Nanobody mutations against a DUF5655 domain-containing protein

The target is a DUF5655 domain-containing protein from Bacteroidota: MWTCSYCNTDFVKDNQKHSCNERTMVDHFKGKSATTITLYKHFIAELKKIGEFQIHPTKTFIMFSAGKNFAWVHRLGKDYVDITFYFDEAHEDNLCFYKIARVPGSTQHNHYFRMMANEDVNEEVKKFMKMAMDRVVQ

The starting nanobody, numbered sequentially along its chain, is: QVQLVESGGGLVQVGGSLRLSCVVSGSEVIRYPTGWYRQAPGKRREMVADITGGGRLKYAGSVKGRFTISRDNAKKTSYLQMNNVKPEDTGVYYCRLQLDDDYWGQGTQVTVSS

In silico complex, binder last:
Amino acid sequence: MWTCSYCNTDFVKDNQKHSCNERTMVDHFKGKSATTITLYKHFIAELKKIGEFQIHPTKTFIMFSAGKNFAWVHRLGKDYVDITFYFDEAHEDNLCFYKIARVPGSTQHNHYFRMMANEDVNEEVKKFMKMAMDRVVQ
Amino acid sequence: QVQLVESGGGLVQVGGSLRLSCVVSGSEVIRYPTGWYRQAPGKRREMVADITGGGRLKYAGSVKGRFTISRDNAKKTSYLQMNNVKPEDTGVYYCRLQLDDDYWGQGTQVTVSS
Repeated sequence: MWTCSYCNTDFVKDNQKHSCNERTMVDHFKGKSATTITLYKHFIAELKKIGEFQIHPTKTFIMFSAGKNFAWVHRLGKDYVDITFYFDEAHEDNLCFYKIARVPGSTQHNHYFRMMANEDVNEEVKKFMKMAMDRVVQ
Repeated sequence: QVQLVESGGGLVQVGGSLRLSCVVSGSEVIRYPTGWYRQAPGKRREMVADITGGGRLKYAGSVKGRFTISRDNAKKTSYLQMNNVKPEDTGVYYCRLQLDDDYWGQGTQVTVSS
């Protein structure tokens, strides 16, 4: 079994050919510090513990989906990673979301989390990660 | 442009209390990771209290149980409540806001007298 490091898809054969926007992901990481990449990889590792998902990079974002999109990286910054979670309501009673924005004309509320250290992915953040994934699986 | 202005410093007797404020302008919200730092004469600037990216409150061991960080989002203000102050708490106190860049205030002096 071989897992593509870019899209997080499992294959029977090592380095199996598949369509996964590898170049787009490489472009996202270009020029980013080792700290930023480490933070991203830690977030992915924690998300894998919660459930199965796919990684779909666009030119602007790195999307996470389980059939439907539930979260995405909207910025790989200087020694931080900004991740957005999609919920149908605002979860305001916390200190981990630095911004919550409703999409006009919808129930979508984007919750903005800034990861600056591996321990920022704590029990509360993992609860929201699971909530975001569970929303689209069901 | 983001600006931070500390206030509330001054003289306080050992065992007393003082409340520092940091008003943030140029940002719509103060929910970004924020912190309070201090610098005593001849020493490096050190963390006093911090709100992490994960939303946890951290305190330097020397102030834990005596100082409390908080914020009022409506007033765009971060607070540092200093209780049971000690001579070692003397120094210049700075607030910090971590956006795309780090922003620091100019500092407010706290002097603890015996």

Every structure and outcome here is a computed prediction, with no laboratory measurement behind it.

Q: How does a candidate with T52M and G54A, both in CDR2, compare with the starting design?

A: It ranks far lower. Binder Thr52 originally grazes target Asp120, while the Gly54 backbone hydrogen-bonds to target Asp120 and Asn122. The candidate cannot be docked reliably, and neither mutation can be singled out from this pair.

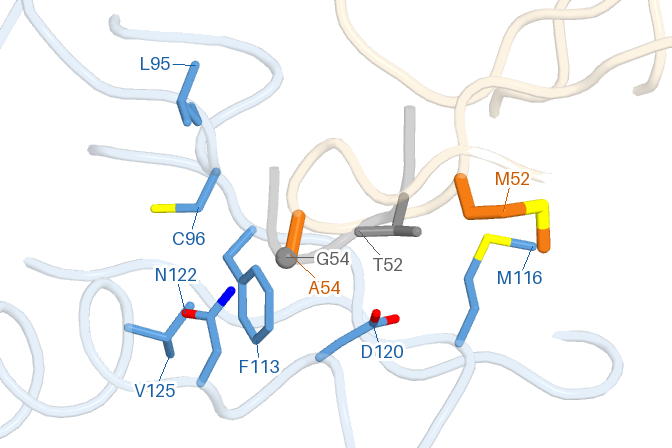
T52M and G54A near target Asp120 and Asn122, with old side chains gray, new ones orange and target residues blue. The close-ups each come from a single predicted structure, whose polar contacts are dashed; the description keeps to bonds found in a majority of the models.

Q: What follows from R31S in CDR1 with Q98N in CDR3?

A: The pair is predicted to impair binding. Binder residue 31 stays peripheral, and binder residue 98 trades light contact with target Arg114 and Met116 for packing against target Tyr98. Binder Gly54 loses its bond to target Asp120, but Arg56 and Asn73 gain polar contacts, so the cause is unclear.

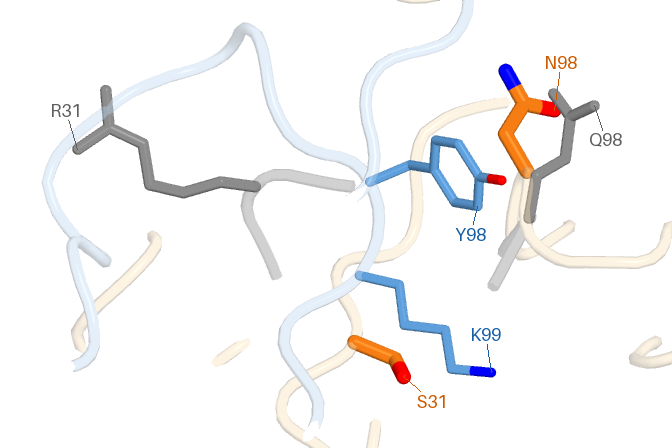
R31S and Q98N near target Tyr98 and Lys99, with the old binder overlaid on the new pose.

Q: What about G54A alone?

A: It ranks far lower, with no dependable pose. In the starting design, a single methyl group is enough to upset the site where the binder's backbone meets target Asp120 and Asn122, perhaps by limiting how CDR2 can settle.

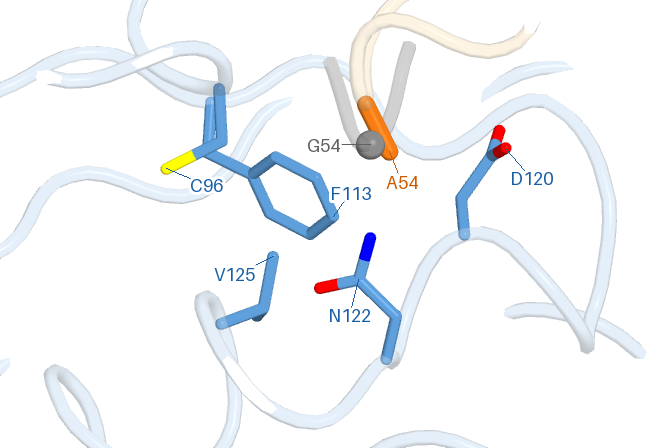
G54A beside target Phe113, Asp120 and Asn122.

Q: How do R31K in CDR1 and G53Q in CDR2 fare together?

A: Predicted binding is greatly impaired, and no convincing complex forms. Binder Arg31 only brushes target Tyr98, and lysine keeps its charge. Binder Gly53 lies near target Cys96, Phe113, Arg114 and Asp120, where glutamine might be crowded, though that mutation is not tested alone.

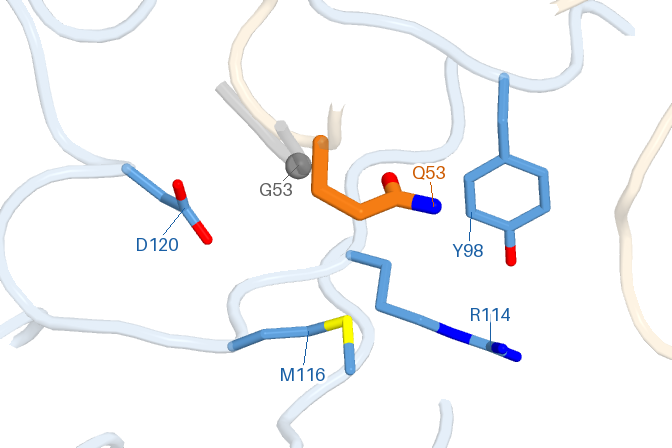
G53Q near target Tyr98, Arg114, Met116 and Asp120.

Q: What does T52I do in CDR2?

A: It is predicted to improve binding and becomes the incumbent, the best design so far. Threonine's slight contact with target Asp120 gives way to isoleucine's slight contact with target Met116. Binder Arg56 gains a salt bridge to Asp120, and framework Asn73 bonds to the backbone of target Asn94. Isoleucine keeps threonine's branching without its hydroxyl and may help indirectly, by positioning the loop.

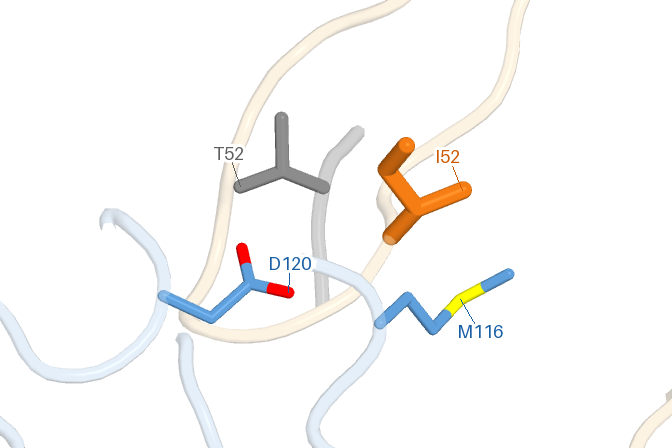
T52I beside target Met116 and Asp120.

Q: With Ile52 carried forward, how does G55R in CDR2 fare?

A: It ranks far lower. Arginine packs against target Cys96, which glycine only skims. However, binder Gly54 loses its bonds to target Asp120 and Asn122, and framework Arg71 leaves target Leu95. The long side chain probably displaces its neighbors.

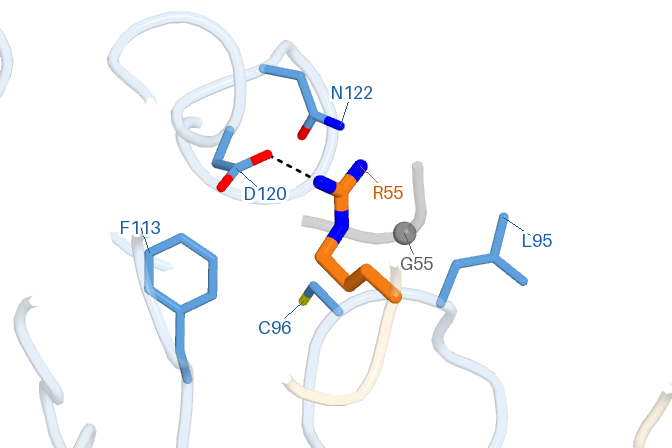
G55R near target Leu95, Cys96 and Asp120.

Q: What happens with Y32F in CDR1 plus I52T in CDR2?

A: The candidate ranks lower. In the incumbent, binder Tyr32 hydrogen-bonds to target Asn94 and the Glu92 backbone, packs against Phe97 and Tyr98, and pairs backbones with Tyr98. Phenylalanine keeps the pairing and some packing but, lacking a hydroxyl, drops the other bonds. The binder's Arg56 salt bridge and its framework bonds to Asn94 also go. Since Thr52 undoes an earlier gain, Y32F cannot take the blame alone.

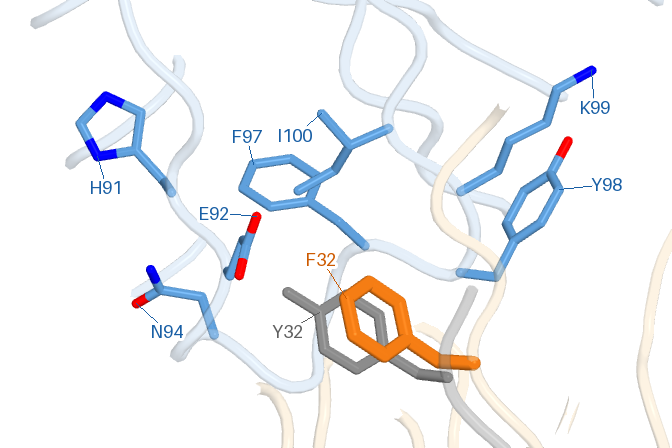
Y32F among target Glu92, Asn94, Phe97 and Tyr98.

Q: How does R31I in CDR1 compare?

A: It ranks about level with the incumbent, which stays. Arginine lightly touches target Tyr98 and Lys99, and isoleucine only Tyr98. Binder Leu99 stops packing against target Arg114 at no evident cost. The charge at binder position 31 seems dispensable.

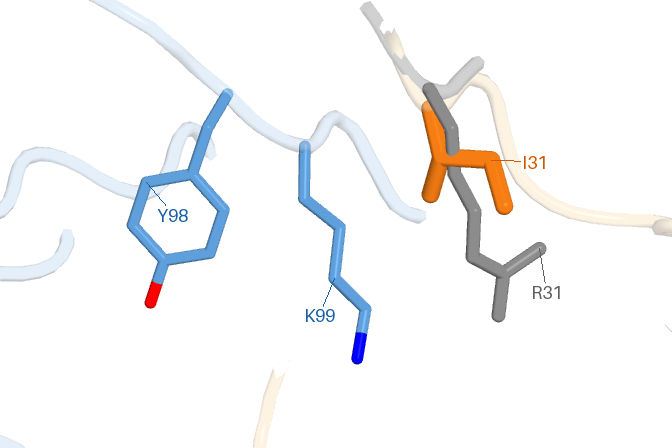
R31I beside target Tyr98 and Lys99.

Q: What comes of L99M and D100S in CDR3?

A: Together they impair predicted binding. Binder Leu99 rests against target Tyr98 and Arg114, whereas methionine just reaches Arg114. Binder Asp100, though near the like-charged target Asp82, forms salt bridges with target Arg75 and Lys99, while neutral serine holds no lasting contact. Lost packing and lost charge pairing could each contribute.

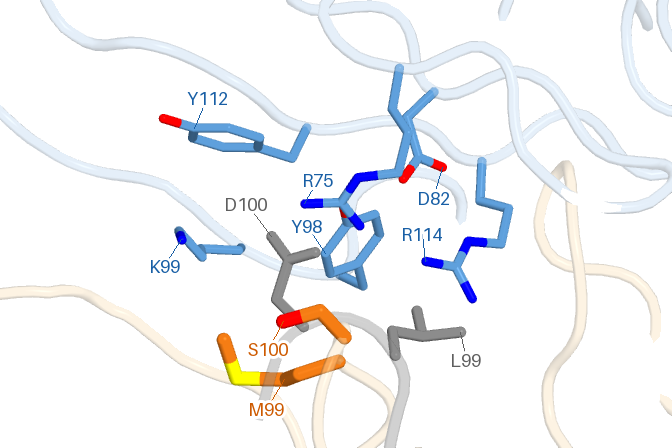
L99M and D100S near target Arg75, Tyr98, Lys99 and Arg114.

Q: How do G54P and G55R fare in CDR2?

A: They rank far lower, without a reliable pose. G55R is already very costly alone. Proline also restricts the backbone and removes its amide hydrogen where binder Gly54 bonds to target Asp120 and Asn122, but its share is unknown.

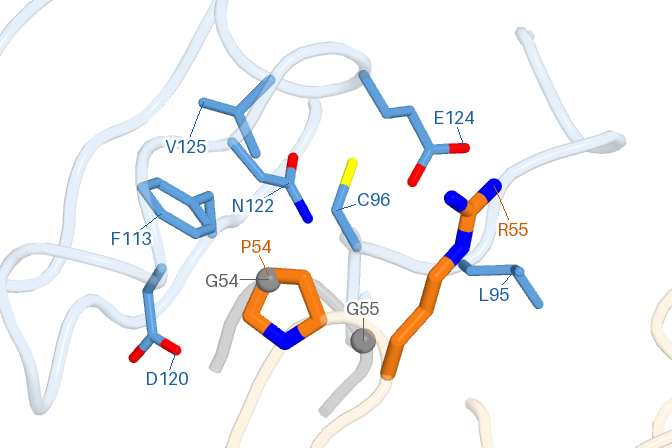
G54P and G55R near target Cys96, Asp120 and Asn122.

Q: What about V29S in CDR1 with L99P in CDR3?

A: The predicted impairment is large, and the binder finds no settled placement. Binder Val29 packs against target Lys99 and Ala101, and binder Leu99 against target Tyr98 and Arg114. Serine offers less hydrophobic surface and proline may distort CDR3, so either could be responsible.

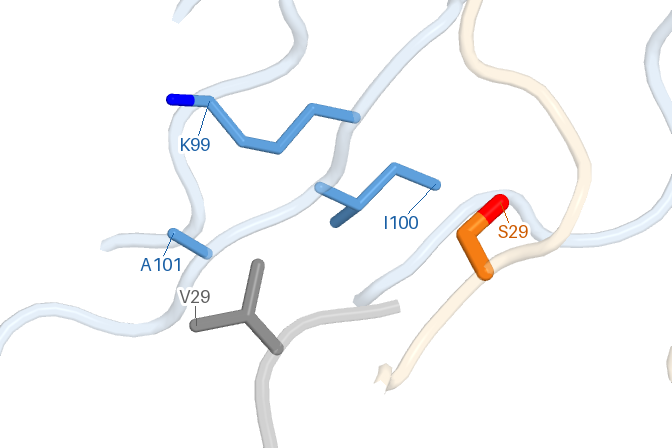
V29S near target Lys99, Ile100 and Ala101, with the candidate overlaid on the earlier design's pose.

Q: What results from V29I in CDR1 with G54A in CDR2?

A: The candidate ranks higher and becomes the incumbent. Binder Ile29 keeps valine's packing against target Lys99 and Ala101 with a larger side chain. Binder Ala54 loses the bond to target Asn122 but keeps the backbone bond to Asp120 and now packs against it. Framework Arg71 gains a hydrogen bond to target Asn94. Neither mutation earns sole credit. G54A fares badly in the starting design, so its effect appears to depend on context, perhaps on Ile52 or Ile29.

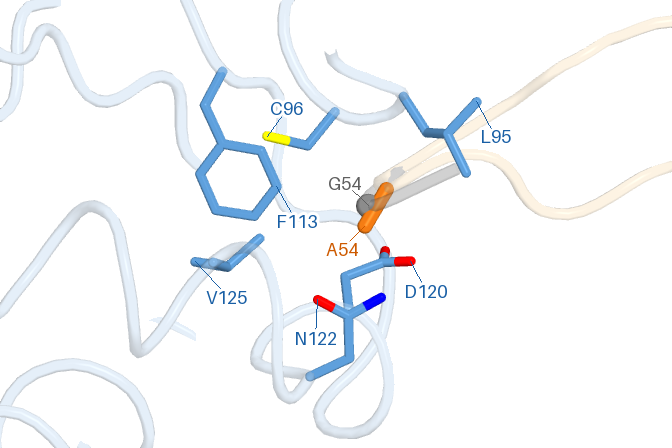
G54A beside target Phe113, Asp120 and Asn122.

Q: On the design with Ile29, Ile52 and Ala54, what does Y32P do in CDR1?

A: It ranks far lower. Proline has neither tyrosine's aromatic ring nor an amide hydrogen for pairing with target Tyr98, and it keeps no stable contact. Binder Ile29 loses its packing and Ile30 its backbone pairing with target Ile100. Binder Arg31 moves against target Phe97 and Tyr98, but CDR1 seems to have lost its alignment with the target strand.

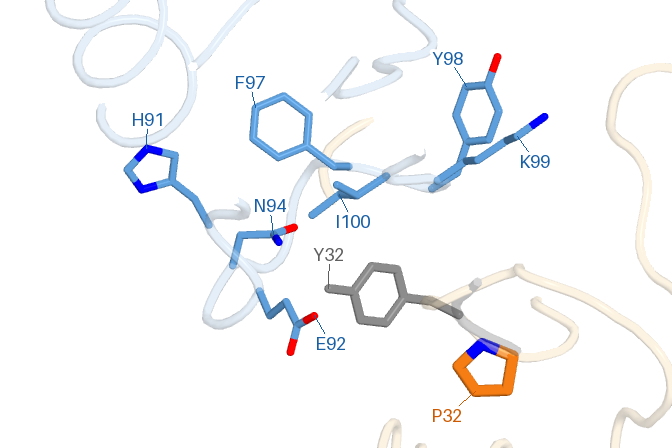
Y32P near target Asn94, Phe97, Tyr98 and Ile100.

Q: How does Y32R in CDR1 fare alongside R56N in CDR2?

A: The pair is predicted to impair binding severely, leaving no trustworthy pose. It alters both the binder ring lying against target Phe97 and Tyr98 and the binder charge paired with target Asp120, plausibly weakening separate anchors at once.

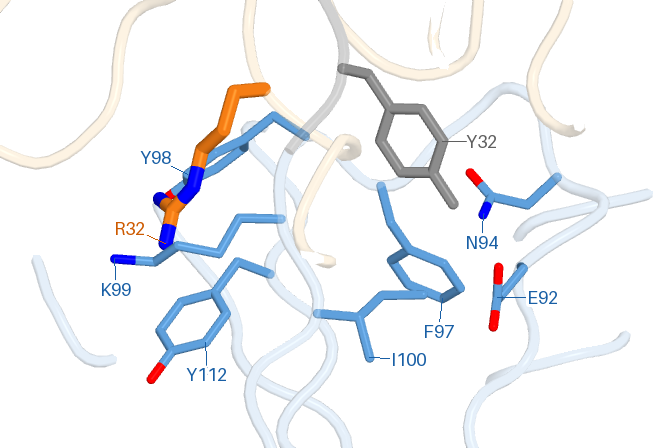
Y32R near target Glu92, Phe97 and Tyr98, with the candidate overlaid on the earlier design's pose.

Q: And Y32R by itself?

A: It ranks lower. Arginine keeps the backbone pairing with target Tyr98 and hydrogen-bonds to target Glu92, Asn94 and Phe97, but tyrosine's packing disappears. Binder Arg71 also trades its bonds to Asn94 for one to the target Leu95 backbone. Extra hydrogen bonds apparently do not replace the ring.

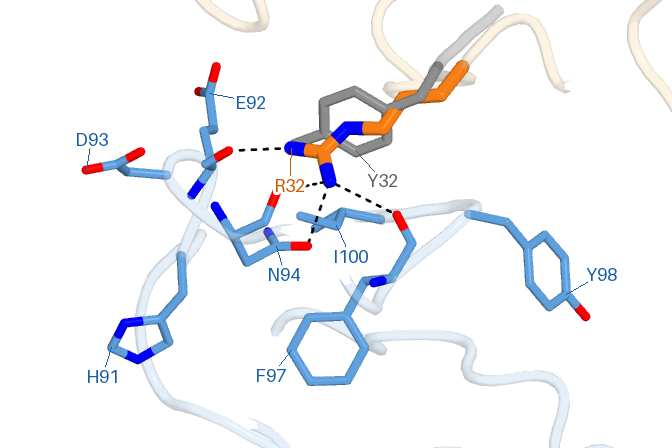
Y32R among target Glu92, Asn94, Phe97 and Tyr98.

Q: What is the effect of I30V in CDR1?

A: Predicted binding is impaired. Valine preserves the backbone pairing with target Ile100 but, one carbon smaller, no longer packs against Ile100 or Glu92. Binder Tyr32 loses its bonds to target Glu92 and Asn94, and binder Arg71 its bond to the Asn94 backbone. Isoleucine's bulk may steady this target loop.

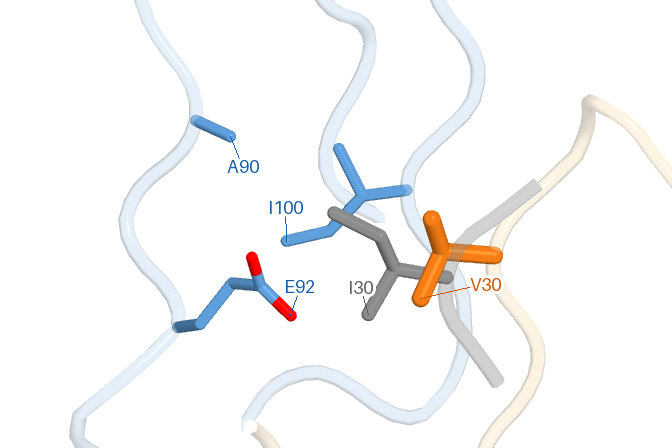
I30V near target Ala90, Glu92 and Ile100.

Q: How does R56N alone fare in CDR2?

A: The candidate ranks lower. Neutral asparagine makes a hydrogen bond to target Asp120 where arginine makes a salt bridge, which suggests that charge and reach matter. Binder Tyr32 also shifts from the target Glu92 backbone to its side chain and loses Asn94, while binder Arg71 lets go of the Asn94 backbone.

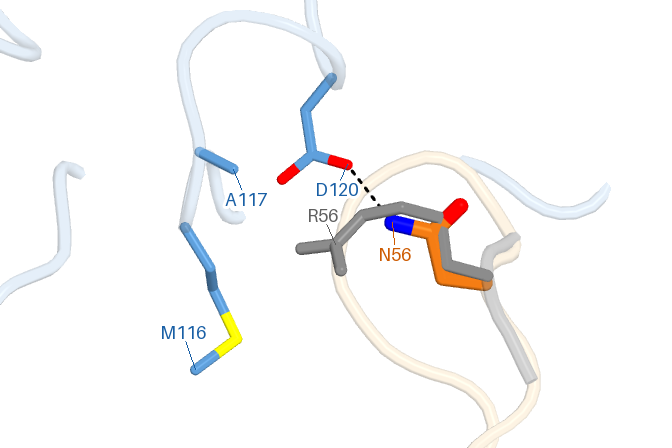
R56N near target Met116, Ala117 and Asp120.

The best design overall carries V29I, T52I and G54A, has a confidently predicted interface and ranks far higher than the start: QVQLVESGGGLVQVGGSLRLSCVVSGSEIIRYPTGWYRQAPGKRREMVADIIGAGRLKYAGSVKGRFTISRDNAKKTSYLQMNNVKPEDTGVYYCRLQLDDDYWGQGTQVTVSS

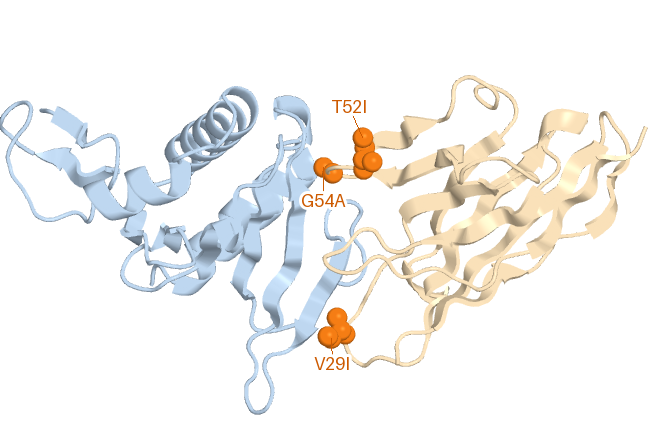
The whole final complex, with the target pale blue, the binder pale orange and side chains that differ from the start as orange spheres.

The predictions favor a binder whose CDR1 runs along the target strand from Tyr98 to Ala101, pairing backbones through binder positions 30 and 32. They favor branched hydrophobic side chains at 29 and 30, with isoleucine preferred to valine at 30. At 32 they favor tyrosine, which both packs and hydrogen-bonds to the target loop at Glu92 and Asn94. Framework Arg71 and Asn73 hold that same loop, while binder position 31 accepts arginine or isoleucine.

Around target Asp120, the favored CDR2 has isoleucine at 52, small residues from 53 to 55 and positively charged arginine at 56. Alanine at 54 succeeds only in the company of Ile29 and Ile52. In CDR3, the favored designs keep hydrophobic Leu99 against target Tyr98 and acidic Asp100 facing target Arg75 and Lys99, though these positions are never changed alone.

The predictions argue against proline or arginine at binder position 32, arginine at 55 and loss of the charge at 56. Glutamine at 53, proline at 54 or 99 and serine at 29 are also suspect, on the weaker evidence of paired mutations.